# Designing an antibody Fv against a Bradyrhizobium DUF6894 protein

The target is a DUF6894 family protein from Bradyrhizobium, and the sequence used may cover just one domain of it.

Target sequence: MEHAARLGILELMPKYFFHVHSAKPSHDEVGEDLPDDETAWRAATRLVGEVMRDINGKFRPGQDWSLEVTNEARKPIYFITIGSRKLA

Starting Fv: VH: QVQLVQSGAEVKKPGASVKVSCKASGYILHYLVIHWVRQAPGQRLEWMGWIRRFFGRKRYSQKFQDRVTITRDTSTTTAYMELSSLRSEDTAVYYCALIYLPSDDGVEQIWGQGTMVTVSS VL: DIVMTQSPDSLAVSLGERATINCKSSQSLLDDSSGKWRLAWYQQKPGQPPNLLIYWGSTRDSGVPDRFSGSGSGTDFTLTISSLQAEDVAVYYCHQYNPTQQTFGGGTKVEIK

The predicted pose of the binder on its target:
Amino acid sequence: MEHAARLGILELMPKYFFHVHSAKPSHDEVGEDLPDDETAWRAATRLVGEVMRDINGKFRPGQDWSLEVTNEARKPIYFITIGSRKLA
Amino acid sequence: QVQLVQSGAEVKKPGASVKVSCKASGYILHYLVIHWVRQAPGQRLEWMGWIRRFFGRKRYSQKFQDRVTITRDTSTTTAYMELSSLRSEDTAVYYCALIYLPSDDGVEQIWGQGTMVTVSS
Amino acid sequence: DIVMTQSPDSLAVSLGERATINCKSSQSLLDDSSGKWRLAWYQQKPGQPPNLLIYWGSTRDSGVPDRFSGSGSGTDFTLTISSLQAEDVAVYYCHQYNPTQQTFGGGTKVEIK
Repeated sequence: MEHAARLGILELMPKYFFHVHSAKPSHDEVGEDLPDDETAWRAATRLVGEVMRDINGKFRPGQDWSLEVTNEARKPIYFITIGSRKLA
Repeated sequence: QVQLVQSGAEVKKPGASVKVSCKASGYILHYLVIHWVRQAPGQRLEWMGWIRRFFGRKRYSQKFQDRVTITRDTSTTTAYMELSSLRSEDTAVYYCALIYLPSDDGVEQIWGQGTMVTVSS
Repeated sequence: DIVMTQSPDSLAVSLGERATINCKSSQSLLDDSSGKWRLAWYQQKPGQPPNLLIYWGSTRDSGVPDRFSGSGSGTDFTLTISSLQAEDVAVYYCHQYNPTQQTFGGGTKVEIK
């Protein structure tokens, strides 16, 4: 805690943005202050898990869904894609 | 269809606290932030704060930051707003809303039905 | 905090005529990254929550009739109803939506004369 607080006195914690791409895309303008890219990756996977639970079948087979994580420079650093299809 | 359903009206005495719930139903992938806004009778809308649906980060307006607590239940799609040390001027309708800035597909915005909180002696 | 000042407080307009509502902010509402204005307009009817009309200063929300238009820049913004209809009787609010601090205007009650 004290180390994180001291590093925070340098006035920057990296900010990451979590953009959803689906039939109705959602651009993240708020972002999340996270210490590093690895933490952002873990947050991305948790977000995907929560989203899949909340969808509850409303994401239809054949639709694409993806999450794009960008850093503070707005450069994409992670991309998670979920596809589905009906086989019968 | 996304809906926000709020808890029922409440009558409180000065000095008490009130906790209003806001449950989201339906498909809500595109709604990352839940806002709380109140409106006293005959007065303007007042923004109280927001909480991110994911991660739980929150922001309060300076007017309310000493008395308001906004939370969420991570196992449900429910947000809560608690206002403490109530006064008669806190009598208002309290709204929750899913508000986000535009994307290529436009802006989506859903408001709860409102919760009347009456503070009287 | 950004102060939003709306005028007039109330407005009586004959059916089919133009209603004009003004909103002034205490500082620029420019979003540097997009080059757009973080300004929205809402309609609120009695007993109902607000309904979004305009965002980004001038962009009409889906399903909003063409008679509603937003204009302006910097700190000065206008909502225009080109031909007032009976269903347009409501209170109208401007809203600045900076992610860290948001403010609504005082509202303008629009009535049929």

The site combines a helical face running from Ala43 to Asp54, the strand residue Phe18, and a loop from Lys24 to Glu32 that is rich in acidic side chains. Binder residues are labelled VH or VL, and all others belong to the target. Numbering is sequential along each chain and follows no antibody scheme. All structures and changes in binding described here are computed, not measured.

## The acidic loop and the edge of CDR-H1

The first step pairs VH R57H with VL R38N. VH Arg57 rests on Glu32 and forms a salt bridge with Asp33, but lies near the like charge of Lys15. VL Arg38 forms a salt bridge with Glu29. If you make both substitutions, predicted binding goes down. The variant has no reliable pose, so its contacts are unknown. Removing two positive charges that face an acidic loop may be the cause, though their effects cannot be separated.

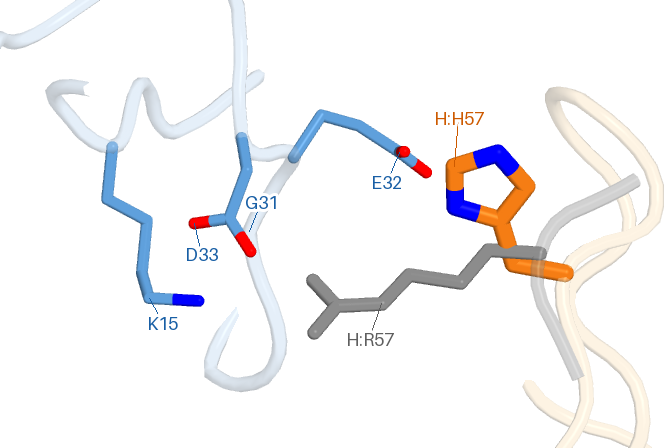
VH R57H near the target's Lys15, Glu32 and Asp33, with the old side chain gray, the new one orange and target residues blue. In every panel, a dashed line is a polar contact in that particular model; the description keeps to bonds found in a majority of the models.

VH I28V shortens a CDR-H1 residue that has no consistent contact with the target. It is expected to leave the complex about as stable as before. The valine just grazes Asp54, while VH Arg57 picks up contacts with Val30. The side chain appears to contribute little, and the starting design stays.

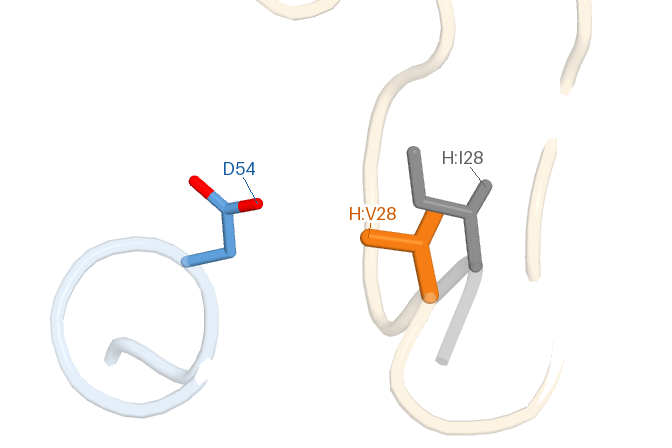
VH I28V beside the target's Asp54.

VH R57T replaces the arginine that sits among Lys15, Glu32 and Asp33, this time as a single substitution. Following it, the binder is predicted to bind more tightly. The threonine hydrogen-bonds to Glu32. A compact, neutral hydroxyl side chain probably engages the acid without repelling Lys15, which may outweigh the lost salt bridge. This becomes the best design so far.

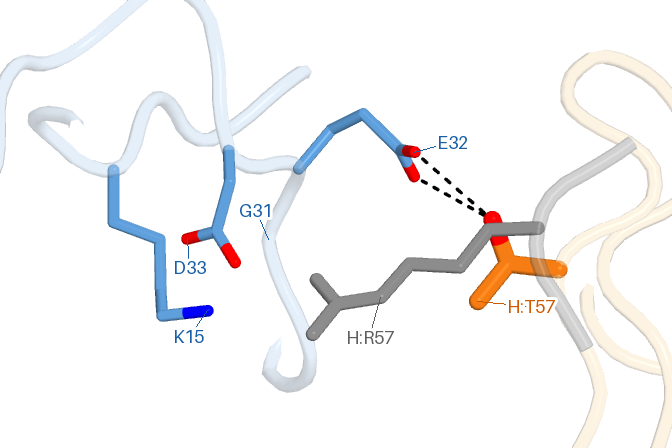
VH R57T with the target's Lys15, Gly31, Glu32 and Asp33.

## CDR-H2 between strand and helix

VH F55R comes with VH E108Q. VH Phe55 packs against Phe18, Glu32 and Ala43, and VH Glu108 forms a salt bridge with Lys24. In silico, the pair should lower affinity. The arginine bridges to Glu32 and touches Leu34, the glutamine only brushes Lys24, and VH Phe54 trades Glu50 for Phe18 and Glu32. The new salt bridge apparently does not repay what is lost, but either substitution could be responsible.

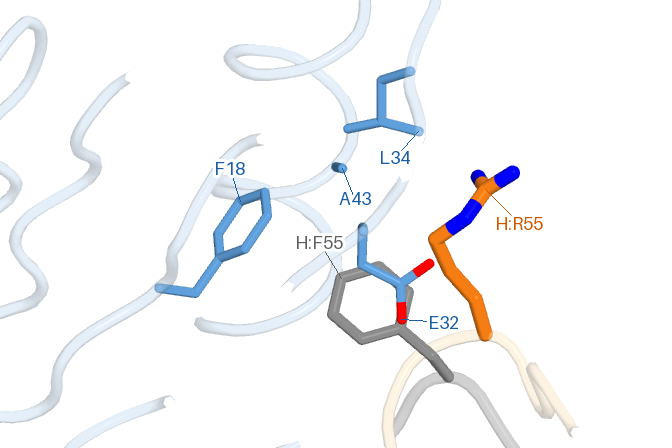
VH F55R with the target's Phe18, Glu32, Leu34 and Ala43.

The next step combines VH F54Q and VH L101N. VH Phe54 lies against Arg46, Leu47 and Glu50 on the helix, and VH Leu101 has marginal contact with Glu29. Relative to the best design so far, the modelled interaction is neither stronger nor weaker. VH Gln54 makes a backbone hydrogen bond to Arg46, and VH Asn101 hydrogen-bonds to Glu29. These polar contacts may offset the lost packing. Neither substitution is kept.

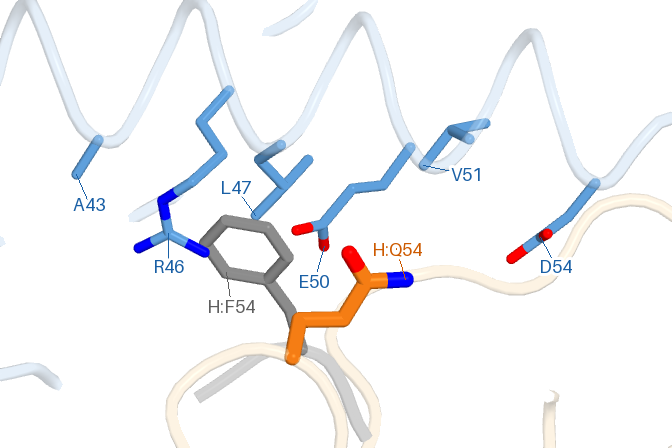
VH F54Q against the target's helix, including Arg46, Leu47 and Glu50.

VH F55V changes only the phenylalanine that contacts Phe18, Glu32 and Ala43. For this variant, predicted affinity declines steeply, and no dependable pose emerges. A short, branched valine probably cannot reach across this patch, and it has no polar group to offer in exchange.

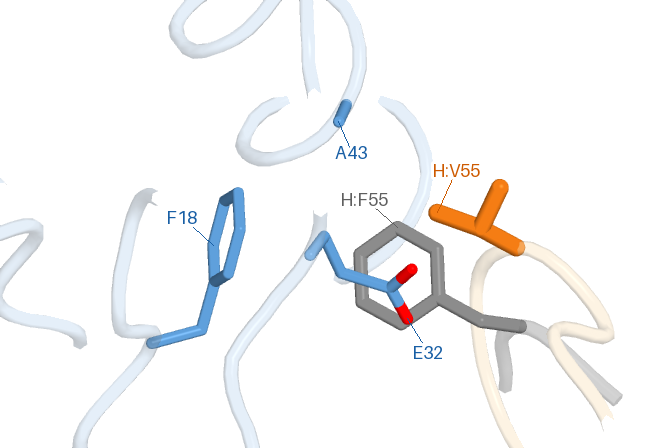
VH F55V with the target's Phe18, Glu32 and Ala43.

VH T57Y replaces the threonine that hydrogen-bonds to Glu32. If you make this substitution, computed binding drops sharply, and the Fv cannot be placed with confidence. Tyrosine also has a hydroxyl, but carries it at the end of a bulky ring. Together with the histidine variant, this suggests that rigid rings fit poorly here. VH Thr57 stays.

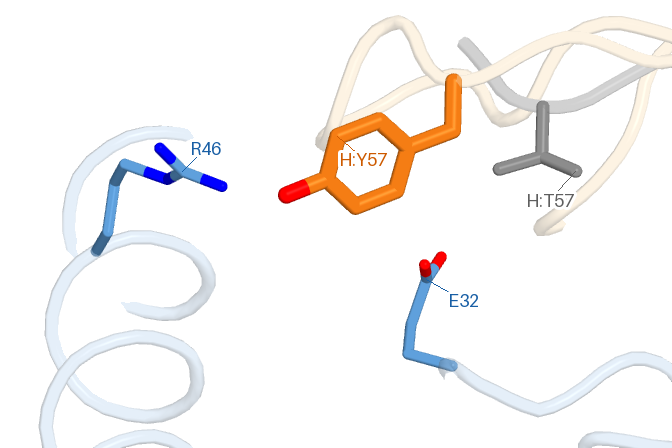
VH T57Y near the target's Glu32 and Arg46.

## The hydrophobic patch and the adjoining loop

VH Y31L is paired with VH S103Y. VH Tyr31 makes no lasting contact, and VH Ser103 only skims His27. The pair is expected to strengthen the complex. The pose shifts, with VH Leu31 packing against Phe18, Val20 and Leu47, and VH Tyr103 against His27. VH His30 gains contacts with Val51 and Asp54, including a hydrogen bond to the latter, while VH Leu29 leaves Ile55. Leucine plausibly fits the nonpolar patch better than tyrosine, although neither substitution is isolated. Both are carried forward.

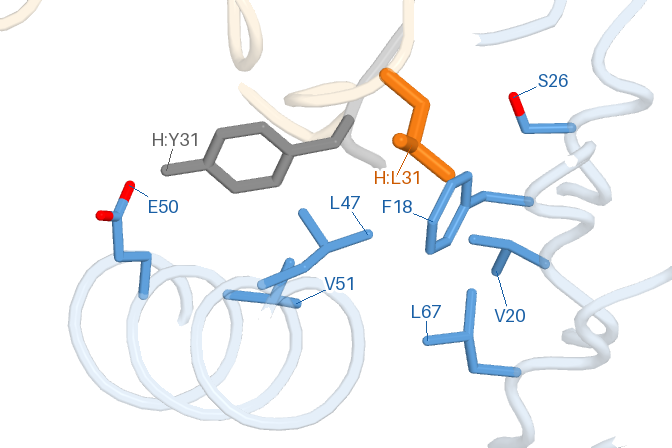
VH Y31L with the target's Phe18, Val20, Leu47 and Val51.

VH I28N puts a polar group where the isoleucine still has no regular partner. Following it, the binder is predicted to hold the target about as tightly as before. The asparagine makes only glancing contact with Val51. As with valine, the position seems too peripheral to matter, and the isoleucine stays.

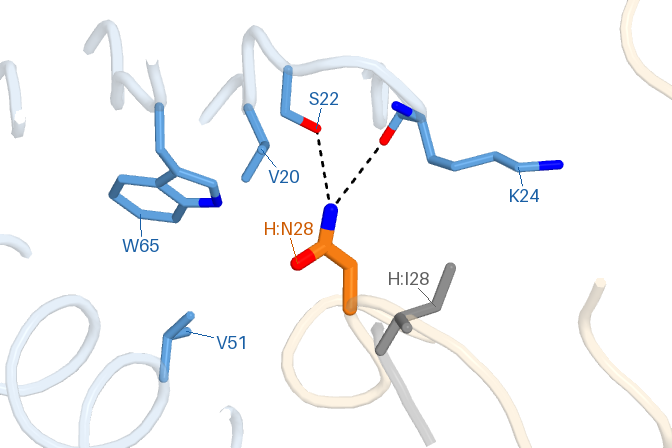
VH I28N near the target's Val20, Lys24, Val51 and Trp65.

VH V33K comes with VH R52Y. VH Val33 lightly touches Val30. VH Arg52 forms salt bridges with Asp28 and Glu32, packs on Val30 and hydrogen-bonds to the Gly31 backbone. In silico, these substitutions should lower affinity greatly. The tyrosine keeps Val30 and hydrogen-bonds to Asp28, while the lysine only grazes Val30. The pose moves, and VH His30 loses Val51 and Asp54. Losing the arginine's charge network is the likeliest cause, though the lysine may contribute.

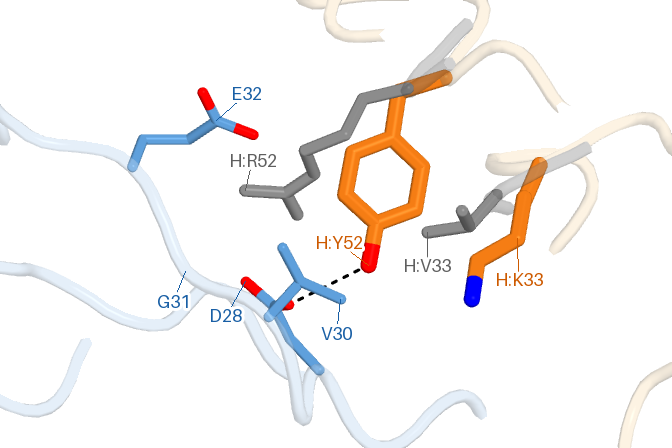
VH R52Y and VH V33K with the target's Asp28, Val30, Gly31 and Glu32.

## The rim and the helical face

The next step joins VH Y27F and VH E108P. At this point VH Tyr27 only brushes Lys58, and VH Glu108 only brushes Lys24. Relative to the best design so far, the predicted interaction is weaker. In a shifted pose, the phenylalanine packs on Ile55 and Lys58, the proline has no stable partner, and VH Tyr103 leaves His27. Proline may distort CDR-H3. Both variants that remove the acid near Lys24 fare worse, but each carries a second substitution.

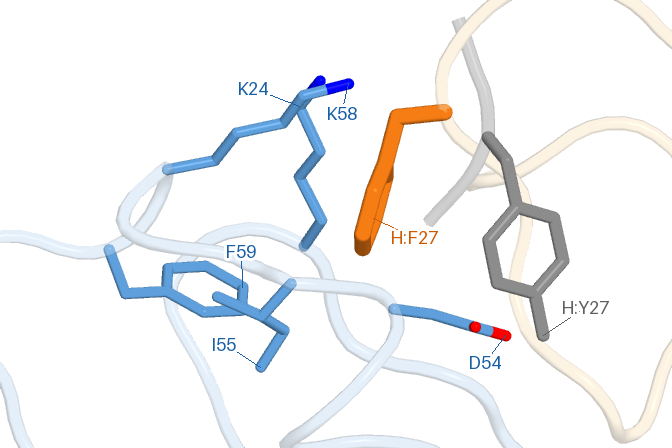
VH Y27F with the target's Lys24, Ile55 and Lys58.

VH H30L is made together with VH Y100T. VH His30 packs along Leu47, Glu50, Val51 and Asp54 and hydrogen-bonds to Asp54. VH Tyr100 has slight contact with Pro25 and Ser26. For this variant, modelled affinity holds steady. The leucine keeps the packing except at Asp54, and the threonine makes no consistent contact. The histidine's hydrogen bond therefore looks dispensable. Neither substitution is adopted.

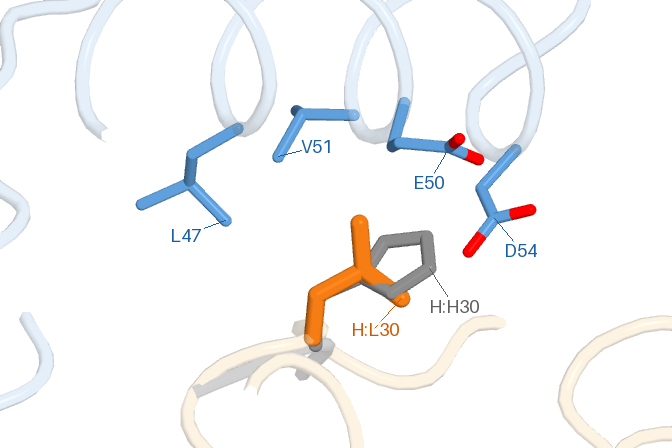
VH H30L with the target's Leu47, Glu50, Val51 and Asp54.

VH L32E and VH F55E each introduce an acid. VH Leu32 has no regular contact, while VH Phe55 sits on Phe18, Glu32 and Ala43. If you make both, predicted binding stays about where it is. VH Glu32 finds no partner, but VH Glu55 touches the target's Glu32 and forms a salt bridge with Arg46. VH Phe54 leaves Arg46 and Glu50 and takes over Phe18, Glu32 and Ala43. VH Phe55 thus seems replaceable when its neighbour covers the patch and the new residue complements Arg46. The pair is not kept.

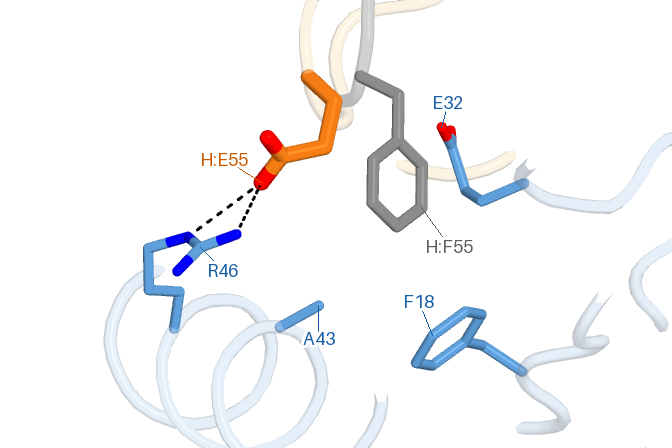
VH F55E with the target's Phe18, Glu32, Ala43 and Arg46.

VH H30G removes the side chain lying along the helix from Leu47 to Asp54, and VL S33R replaces a serine that skims Arg74. The pair is expected to leave the strength of the complex essentially unchanged. The glycine just reaches Val20, the new arginine packs on Arg74 despite their like charges, and VH Phe55 loses Ala43. The contacts do not explain why so much lost packing costs so little. The best design so far stands.

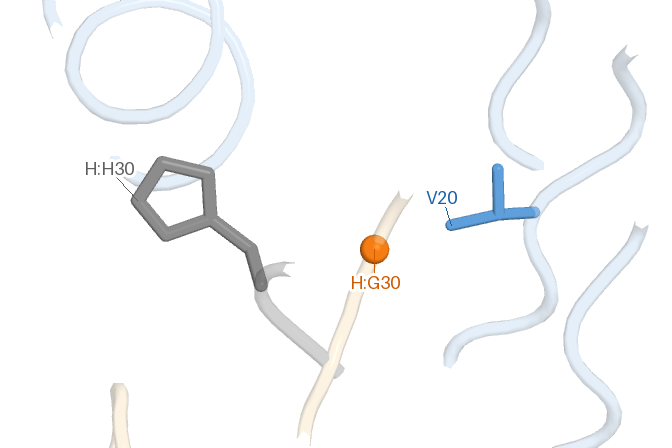
VH H30G near the target's Val20, with the old binder laid onto the new pose.

VH L31I comes with VH L101D. VH Leu31 packs against Phe18, Val20 and Leu47, and VH Leu101 grazes Glu29. Following these substitutions, the binder is predicted to bind less tightly. The isoleucine retains only Leu47, and the aspartate sits loosely by Ser26, His27 and Glu29. The pose shifts, taking VH His30 from Val51 and Asp54 to Lys24. Branching close to the backbone may spoil the fit at VH position 31, or the added acid may be repelled by Glu29.

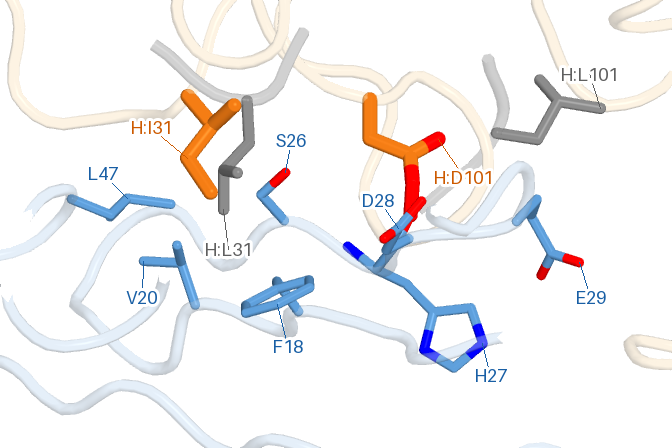
VH L31I and VH L101D with the target's Phe18, Val20, Leu47 and Ser26 to Glu29.

## Around the periphery of the paratope

VH V33P is paired with VH Q109I. VH Val33 has only light contact with Val30, and VH Gln109 has no steady partner. In silico, the pair should raise affinity. The proline still just touches Val30, the isoleucine makes no lasting contact, and VH Tyr103 loses its packing on His27. Contacts do not account for the gain, which might come from steadier loop conformations. Both substitutions are carried forward.

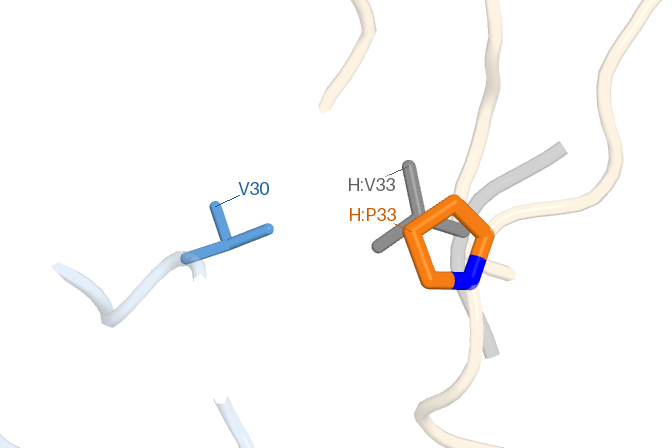
VH V33P beside the target's Val30.

VL G57A adds a methyl group in CDR-L2, where the glycine has no consistent target contact. Relative to the best design so far, the computed interaction is about equally strong. The alanine also stays clear of the target, which probably explains the result, and it is not retained.

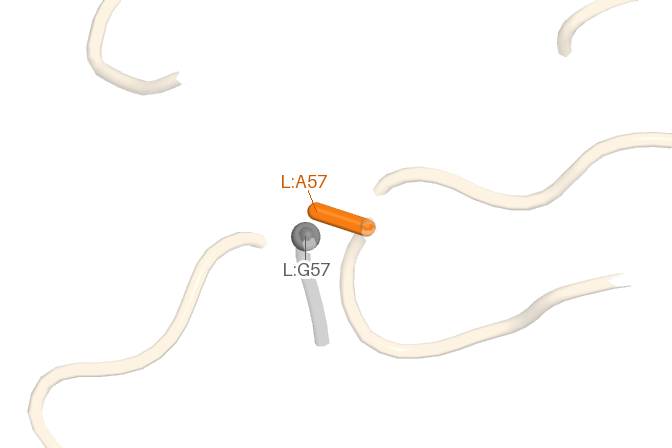
VL G57A, with no target residue close enough to be drawn.

## What the target favors

The best design overall carries VH Y31L, V33P, R57T, S103Y and Q109I. It is predicted to bind far better than the starting Fv, and its modelled interface has moderate confidence.

Final Fv: VH: QVQLVQSGAEVKKPGASVKVSCKASGYILHLLPIHWVRQAPGQRLEWMGWIRRFFGTKRYSQKFQDRVTITRDTSTTTAYMELSSLRSEDTAVYYCALIYLPYDDGVEIIWGQGTMVTVSS VL: DIVMTQSPDSLAVSLGERATINCKSSQSLLDDSSGKWRLAWYQQKPGQPPNLLIYWGSTRDSGVPDRFSGSGSGTDFTLTISSLQAEDVAVYYCHQYNPTQQTFGGGTKVEIK

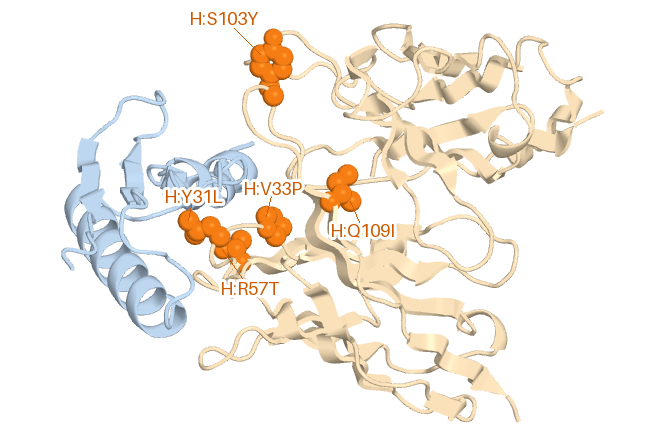
The whole final complex, with the target pale blue, the binder pale orange and side chains that differ from the start as orange spheres.

The predictions favor nonpolar cover for Phe18, Ala43 and Leu47, supplied by VH Leu31, Phe54 and Phe55. Polar replacements at VH 54 or 55 can break even when new hydrogen bonds or a salt bridge to Arg46 accompany them. Along the acidic loop, the favored arrangement is VH Arg52 against Asp28 and Glu32, with a small hydroxyl side chain at VH 57. The best design also keeps VH Trp50 on Val30 and salt bridges from VH Arg53 to Asp54, VH Glu108 to Lys24 and VL Arg38 to Glu29, though none is tested alone. VH Pro33 and Ile109 are favored as a pair, while VH 28, VH 30 and VL 57 appear tolerant.

The clearest substitutions to avoid are valine at VH 55 and tyrosine at VH 57. Paired substitutions also caution against removing VH Arg52, VH Glu108 or VL Arg38, and against arginine at VH 55, isoleucine at VH 31 or an acid at VH 101.